# Shaping an antibody Fv against a YmaF family protein

An alanine in a loop just beyond a hydrophobic strand is the most distinctive residue of this site on the YmaF family protein from Eubacteriales: both chains of the starting antibody Fv converge on it. All structures and outcomes here are computed rather than measured, with each effect judged by comparing predicted interfaces.

Target: MKMHHVHNYYNKTTFDQGHTHKMRGVTSYEIPTGNSHVHSYNGVTTVDRAHVHHYSGVTGPAIPLAGGGHTHEYQGPTTIDQGHCHHYKSLTGKEKATP

Starting design: VH: EVQLVESGGGLVQPGGSLRLSCAASGFLFDSYLMNWVRQAPGKGLEWVGEIVKIDEEDTTHYAESVKGRFTISRDDSKNSLYLQMNSLKTEDTAVYYCARLAYYVSSGRFEPGALYPWGQGTTVTVSS VL: DIVMTQTPLSLSVTPGQPASISCKSSQSLLDSDGINFLNWVLQKPGQSPQRLIYEASNRASGVPDRFSGSGSGTDFTLKISRVEAEDVGVYYCMQLLGRRTFGQGTKLEIK

Predicted starting complex, target first:
């Protein structure tokens, strides 16, 4: 059985228009990029001030952790909703193997 | 311009304590792996430890030589990294550097394993 | 921890001549995706360390193309095709597969 992996992620967006949103999800399987790999992700933020934002993107390449395993940076804007957007920049959790 | 500046070094007796600080400018800590590296006089580089924020929580790892005695922390509101050193020994005498493990360095270039920037270092002397 | 062994520990080179530094690890630095987690770092006299090579063979931003890294698994090499005066300093290999460890350093001097 070939093992693939994903990464959980969780962060807060920038504080804009007097509020922030949380992002939580799981990435795609690894996407090879030459000598490394990346992951895609998408989702919807938590509700705050009676709205949400959508987000999507592709992570940076693998960053090795001192405790073993690796993480990926993800960053970008959310969609615009109610005349504004937020930004995020964070690191995923460690890889989680899936069958 | 990205910069790291260490401070808090000085002379301390064996068994004492000292807290080092590392202040960042030109970037925010919250999405990077931050490292402490030291260099004893006339010797090579020795990794001390690492802190990374995953899922809004800090995770730390340490070299065996300092585990249990040193604690890395950070304060994102002050954009600062700290090294609390307890139970100091003469072999802890060194210049202490902080360094960021970078994955975007400039203009869209990826350097996921490179350490950049490095601070200019702060000197700790542990002596009776 | 992974032990990193550099050879030679000291190297004296005539300007314009090549230089080669070896780094060997006590276990493979190749991860499951085929990435070698090996860096090269330079410390020039009186300066903080600076990045040179990451992932065994990728030059960091601003590093001249006369520097090249090669190798895989346990055996790695840093080469300077033509040594210049500004290349003097101590070169370290560093592994990032686990708890970070450095080689002993190789001091490069100009004859």
């Amino acid at each position: 059985m070939k093992m693939h992996h994903v990464h959980n992620y969780y962060n807060k967006t920038t504080f804009d228009q007097g509020h922030t949103h949380k992002m939580r999800g799981v990435t795609s399987y690894e996407i090879p990029t030459g000598n490394s790999h990346v992951h895609s992700y998408n989702g919807v933020t938590t509700v705050d001030r009676a709205h949400v934002h959508h987000y999507s993107g592709v992570t940076g390449p693998a960053i090795p952790l001192a405790g073993g395993g690796h993480t990926h940076e993800y960053q970008g804007p959310t969609t615009i909703d109610q005349g504004h957007c937020h930004h995020y920049k964070s690191l995923t959790g460690k890889e989680k193997a899936t069958p | 311009e990205v910069q790291l500046v260490e401070s808090g070094g000085g002379l301390v007796q064996p068994g004492g304590s000292l807290r080092l600080s590392c202040a960042a400018s030109g970037f925010l800590f919250d999405s990077y792996l931050m490292n402490w590296v030291r260099q004893a006089p006339g010797k090579g580089l020795e990794w001390v430890g690492e802190i990374v924020k995953i899922d809004e929580e800090d995770t730390t790892h340490y070299a065996e030589s300092v585990k249990g005695r040193f604690t890395i922390s950070r304060d994102d509101s002050k954009n600062s990294l700290y090294l609390q050193m307890n139970s100091l020994k003469t072999e802890d005498t060194a210049v202490y550097y902080c360094a960021r493990l970078a994955y975007y360095v400039s203009s869209g270039r990826f350097e996921p394993g490179a350490l950049y920037p490095w601070g200019q270092g702060t000197t700790v002397t542990v002596s009776s | 921890d992974i032990v990193m062994t550099q050879t030679p520990l000291s190297l004296s080179v005539t300007p314009g001549q090549p230089a080669s530094i070896s780094c060997k690890s006590s276990q493979s630095l190749l991860d499951s995706d085929g990435i070698n987690f090996l860096n090269w770092v330079l410390q020039k006299p009186g300066q903080s360390p600076q990045r040179l090579i990451y992932e065994a063979s990728n030059r960091a931003s601003g590093v001249p193309d006369r520097f090249s890294g090669s190798g895989s698994g346990t055996d790695f090499t840093l080469k300077i095709s033509r040594v210049e005066a500004e290349d003097v300093g101590v070169y370290y290999c560093m592994q990032l597969l686990g708890r970070r460890t450095f080689g002993q350093g190789t001091k490069l001097e100009i004859k």

Numbering is sequential along each chain. Binder residues carry VH or VL; unlabelled residues, including that alanine, A66, belong to the target. Each step modifies the running best, initially the starting design.

## Step 1

With VH D55V and VL R100V, predicted binding is far weaker. VH D55 hydrogen-bonds to the Y10 backbone and VL R100 to the P64 backbone. Valine side chains can make neither bond, but no reliable complex emerges to show which swap matters.

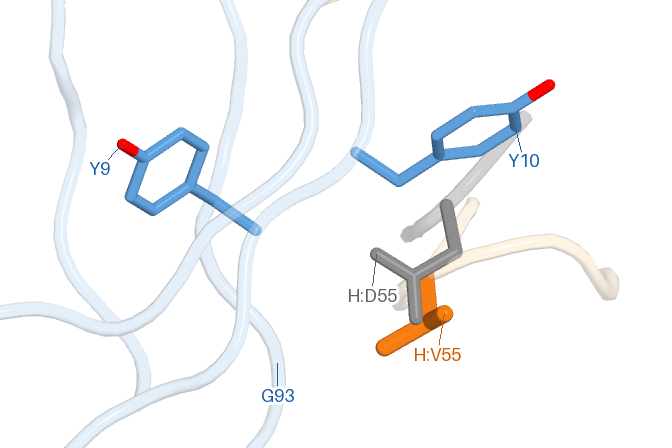
VH D55V near target Y9 and Y10, with the old side chain gray, the new orange and target residues blue. In every panel, a dashed line is a polar contact in that particular model; the text follows the consensus of the predictions, so the two can differ.

## Step 2

Combining VH S31R, VH F110M and VL R100Y is predicted to be severely damaging. The original residues touch K89, P61 and the P64–A66 stretch, respectively. Arginine beside K89 might bring charge repulsion, although the variant's placement is too uncertain to tell.

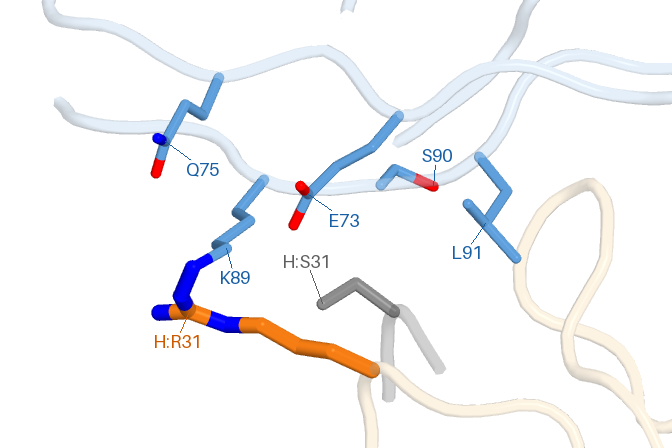
VH S31R near target E73 and K89.

## Step 3

VH V52I, VH D55W and VH E56H are predicted to diminish binding sharply. The two acidic residues normally bond to the backbone at Y10 and K12. Rings may fit poorly there, but the model finds no dependable arrangement.

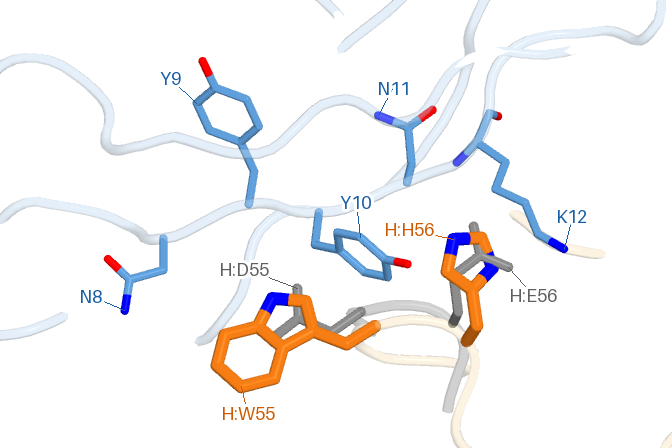
VH D55W and VH E56H, overlaid on the earlier pose, near target Y10 and K12.

## Step 4

A variant with VH L33K, VH Y104R and VL G98L is expected to be a much weaker binder. All three original residues only graze the target, and the new contacts cannot be assigned. Lysine may be unwelcome beside the nonpolar I63–L65 strand.

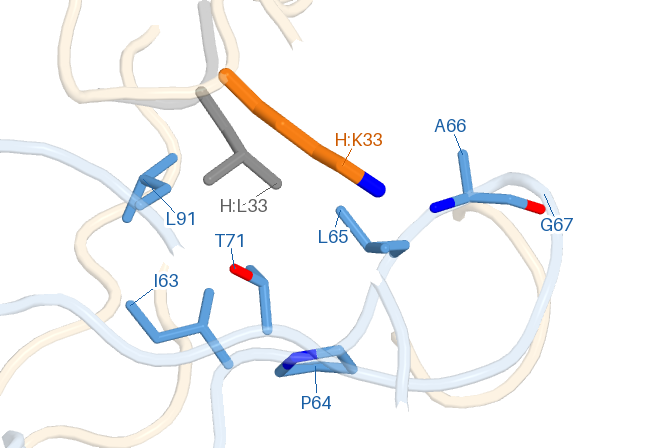
VH L33K, overlaid on the earlier pose, near target I63, P64 and L65.

## Step 5

Together, VH S31D, VH D55A and VH S106F are predicted to boost binding. VH F106 reaches Q75, where serine has no lasting contact. VH A55 gives up a hydrogen bond but stays against Y10. VH D31 only brushes K89, though their opposite charges may help. All three swaps enter the running best.

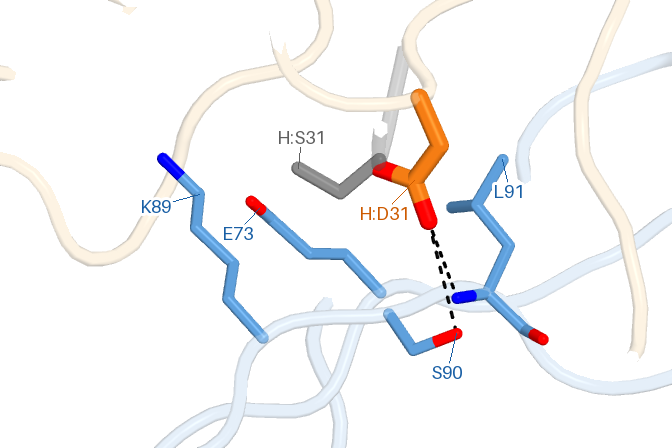
VH S31D near target K89, S90 and L91.

## Step 6

With VH F110Y, VL I35T and VL R99A, predicted binding is stronger. VL T35 exchanges packing on N35 and S36 for a hydrogen bond to the N35 backbone, plausibly suiting this polar loop. VL A99 retains the main-chain bond to A66, which needs no long side chain. Neither ring at VH 110 makes steady contact, while VH D31 gains a salt bridge to K89. These swaps are carried forward.

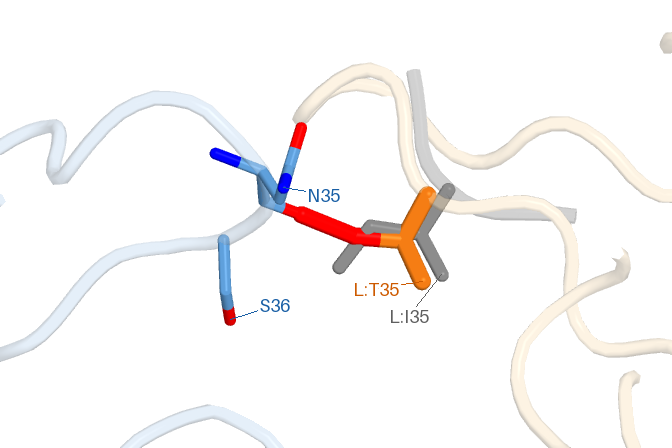
VL I35T near target N35 and S36.

## Step 7

The swaps VH E56M, VL F37W and VL R100Y are predicted to be damaging. VH M56 still lies along Y10–K12 but loses the K12 hydrogen bond. VL Y100 bonds to the backbone of A66 instead of P64, and VL W37 preserves the contact with P64. Since packing persists, the altered polar contacts may be responsible.

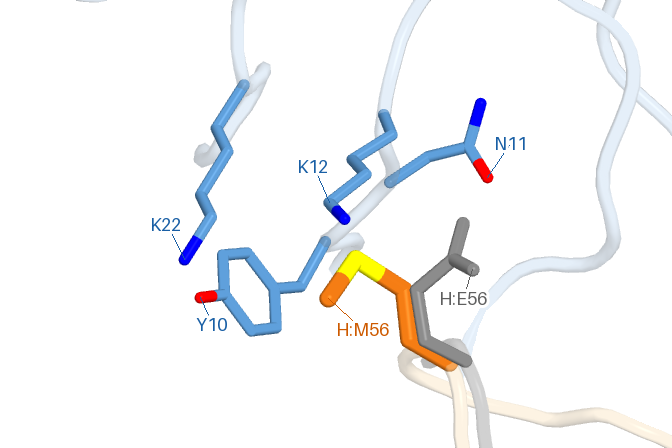
VH E56M near target Y10, N11 and K12.

## Step 8

Pairing VH E56G with VL D33E is expected to give a weaker binder. VL E33 keeps the H37 hydrogen bond, while VH G56 trades glutamate's contacts for a main-chain bond to Y10. Elsewhere, VH Y32 and VH I54 gain contacts, but the K89 salt bridge disappears, as does packing by VH A55 and VH F106. Those losses may outweigh the gains.

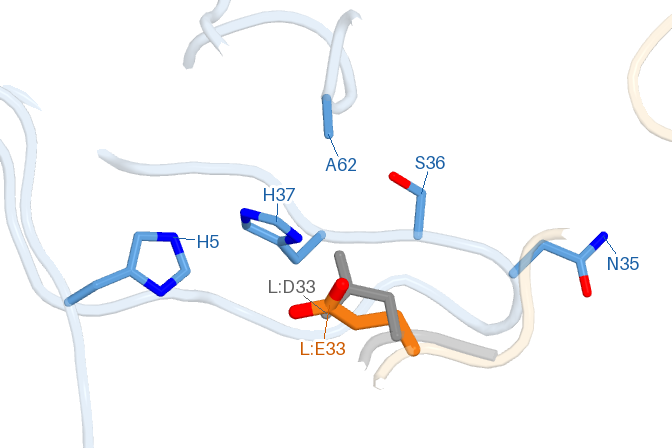
VL D33E near target S36 and H37.

## Step 9

VH V52L and VL D33M are predicted to diminish binding. VH L52 packs more fully than valine against L65 and L91. VL M33 touches E30 and H37 but loses the histidine hydrogen bond, a plausible cost.

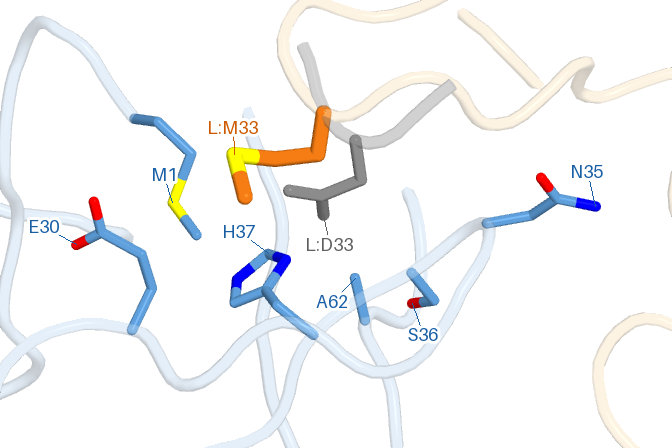
VL D33M near target E30 and H37.

## Step 10

After VH E50F, VH K53W and VL D33T, predicted binding is far weaker. VH E50 hydrogen-bonds to the A66 backbone, which a phenyl ring cannot do, and threonine may fall short of H37. Both explanations are tentative without a trustworthy complex.

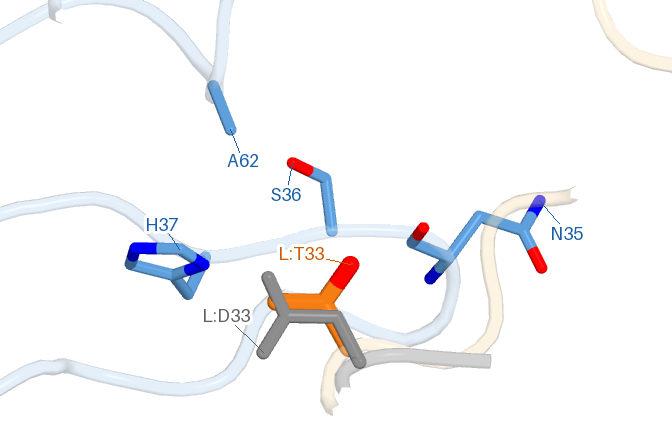
VL D33T, overlaid on the earlier pose, near target S36 and H37.

## Step 11

The pair VH I54L and VH F106Y is predicted to be tolerated, with little net change. VH L54 adds T71 and L91 to its L65 contact, and VH A55 gains a main-chain bond to L91. However, VH Y106 leaves T59 and Q75, and the K89 salt bridge and K12 hydrogen bond vanish. These effects may cancel, and the running best stands.

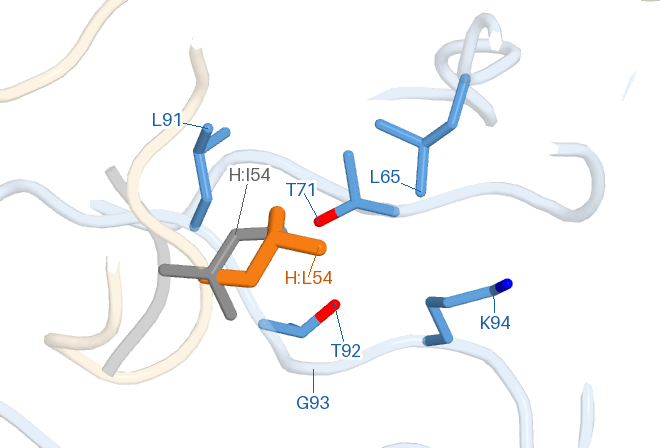
VH I54L near target L65, T71 and L91.

## Step 12

With VH V105L, VH R109E and VL D33E, predicted binding is about the same. VH L105 packs against P61 and bonds through its backbone to E73, which valine simply touches. VL E33 preserves the H37 bond, and VH 109 makes no lasting contact with either charge. None of the swaps is kept.

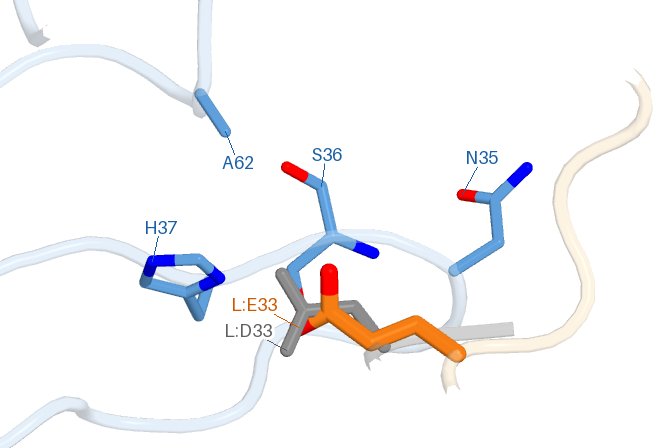
VL D33E near target N35, S36 and H37.

## Step 13

Introducing VH V105Q, VL D33Y and VL A99F is predicted to be damaging. VL Y33 hydrogen-bonds to H5 instead of H37, VH Q105 loosens the E73 contact, and the K89 salt bridge is lost. Extra packing by VL F99 on A66 and G67 apparently fails to compensate.

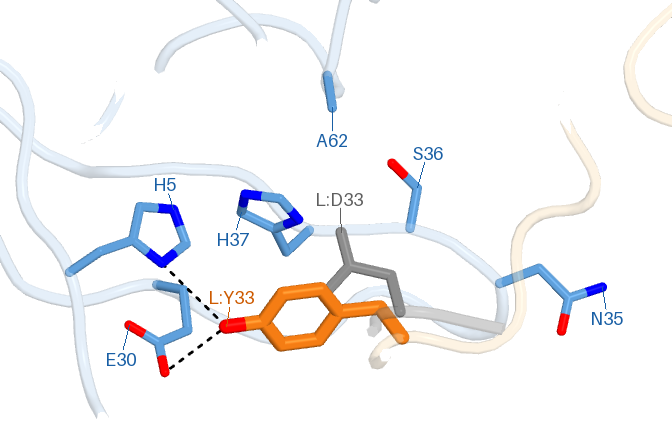
VL D33Y near target H5, E30 and H37.

## Step 14

The Fv bearing VH L33Y, VH E56Y and VL L97W is expected to be a far weaker binder. Both leucines lightly touch L65, so larger rings might crowd that strand, and the glutamate that bonds to K12 is removed. The variant cannot be placed with confidence.

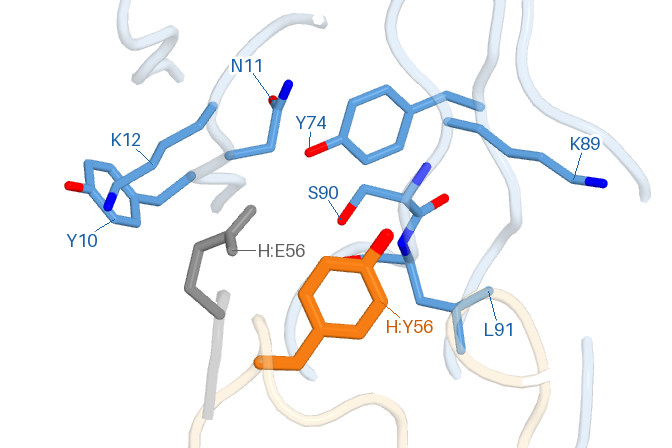
VH E56Y, overlaid on the earlier pose, near target Y10 and K12.

## Step 15

VH E56F, VH V105A and VL R100P are predicted to diminish binding greatly. VL P100 merely skims A66, losing arginine's packing and its P64 hydrogen bond. VH F56 forfeits the K12 bond, and VH A105 scarcely reaches E73. Losses in three regions probably add up.

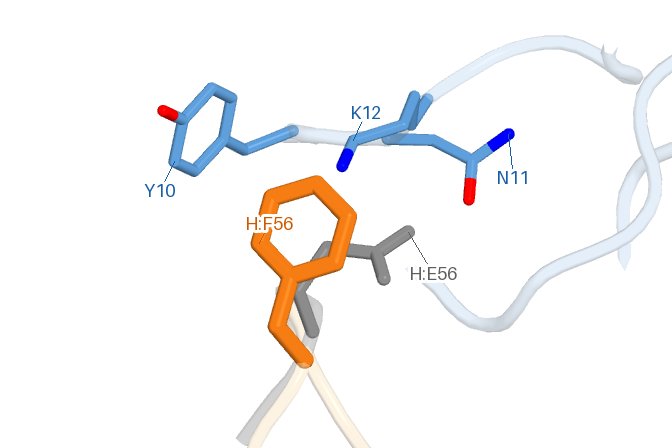
VH E56F near target Y10, N11 and K12.

## Step 16

Combining VH I54L with VH E56G is predicted to be advantageous. VH L54 extends from L65 to T71 and L91, while main-chain bonds join VH A55 to L91 and VH G56 to Y10. The K12 bond and K89 salt bridge go, but VH Y32 bonds to K89.

Both swaps appear separately, with other partners and no net gain, in steps 8 and 11. Glycine's flexibility may complement leucine's packing, or those partners may have masked a benefit. The pair joins the running best.

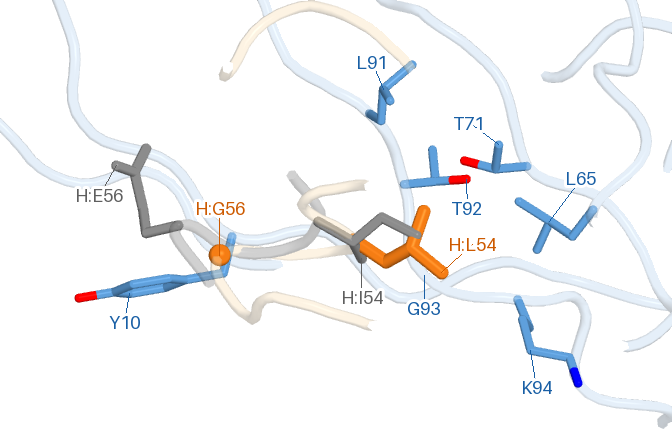
VH I54L and VH E56G near target Y10, L65, T71 and L91.

## Step 17

With VH L54Y, VH L101F and VH Y103R, predicted binding is much weaker. VH Y54 leaves T71 for T92–K94, and the VH G56 bond to Y10 disappears, suggesting a displaced loop. VH F101 packs against I63, while VH R103 abandons it for an E73 salt bridge, close to the like charge of K89.

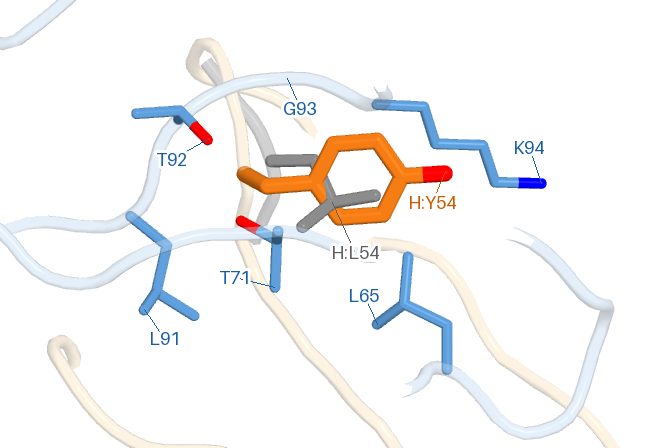
VH L54Y near target L65, T71, L91 and K94.

## Step 18

VH D31W and VH V105Y are predicted to leave binding essentially unchanged. VH W31 rests on K89, as aspartate does. VH Y105 gains packing on G60 and P61 and a backbone bond to E73, but VH Y32 loses its K89 bond, perhaps offsetting this. Neither swap is kept.

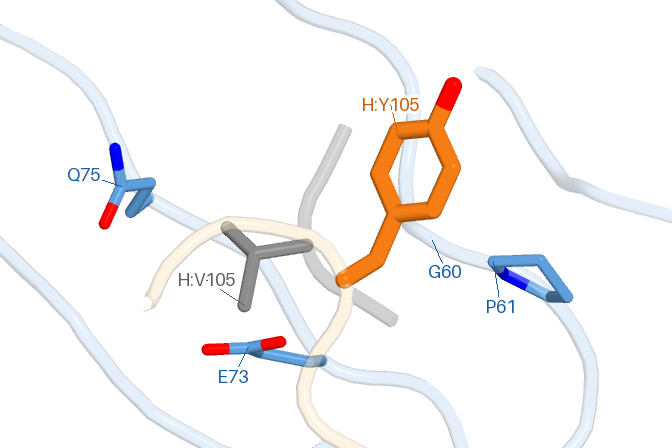
VH V105Y near target G60, P61 and E73.

## What this target wants

The overall best comes from step 16 and is expected to be a far stronger binder than the start. It carries VH S31D, I54L, D55A, E56G, S106F and F110Y, with VL I35T and R99A.

Final design: VH: EVQLVESGGGLVQPGGSLRLSCAASGFLFDDYLMNWVRQAPGKGLEWVGEIVKLAGEDTTHYAESVKGRFTISRDDSKNSLYLQMNSLKTEDTAVYYCARLAYYVFSGRYEPGALYPWGQGTTVTVSS VL: DIVMTQTPLSLSVTPGQPASISCKSSQSLLDSDGTNFLNWVLQKPGQSPQRLIYEASNRASGVPDRFSGSGSGTDFTLKISRVEAEDVGVYYCMQLLGARTFGQGTKLEIK

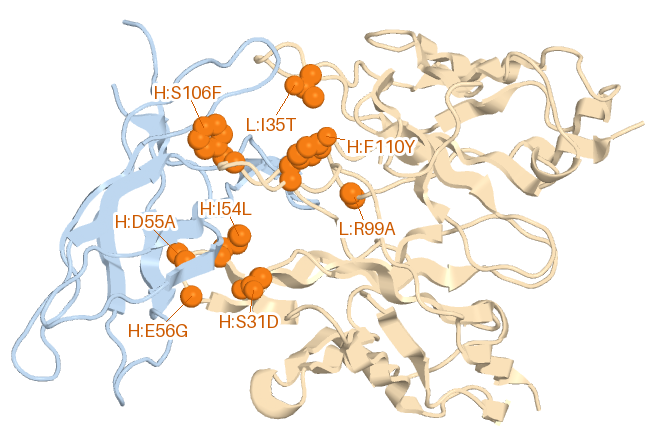
The final complex, with the target pale blue, the binder pale orange and changed side chains as orange spheres.

The predictions favor nonpolar side chains along the I63–L65 strand: VH Y103 on I63, VL F37 on P64 and VH L54 among L65, T71 and L91. VH W47 and VH H61 flank A66, while VH E50, VL R100 and the main chain of VL A99 bond to the target backbone at A66 and P64.

Farther out, they favor small residues at VH 55 and 56, whose main chains meet L91 and Y10, and polar partners for the N35–H37 loop, namely VL T35 and VL D33. VH D31 and VH Y32 attend K89, though a salt bridge there appears dispensable.

The predictions discourage replacing VL R100 or VH E50, losing the H37 bond, putting bulky residues at VH 56, and introducing positive charge at VH 33 or 103. Because every step combines swaps, these preferences remain inferences about individual positions.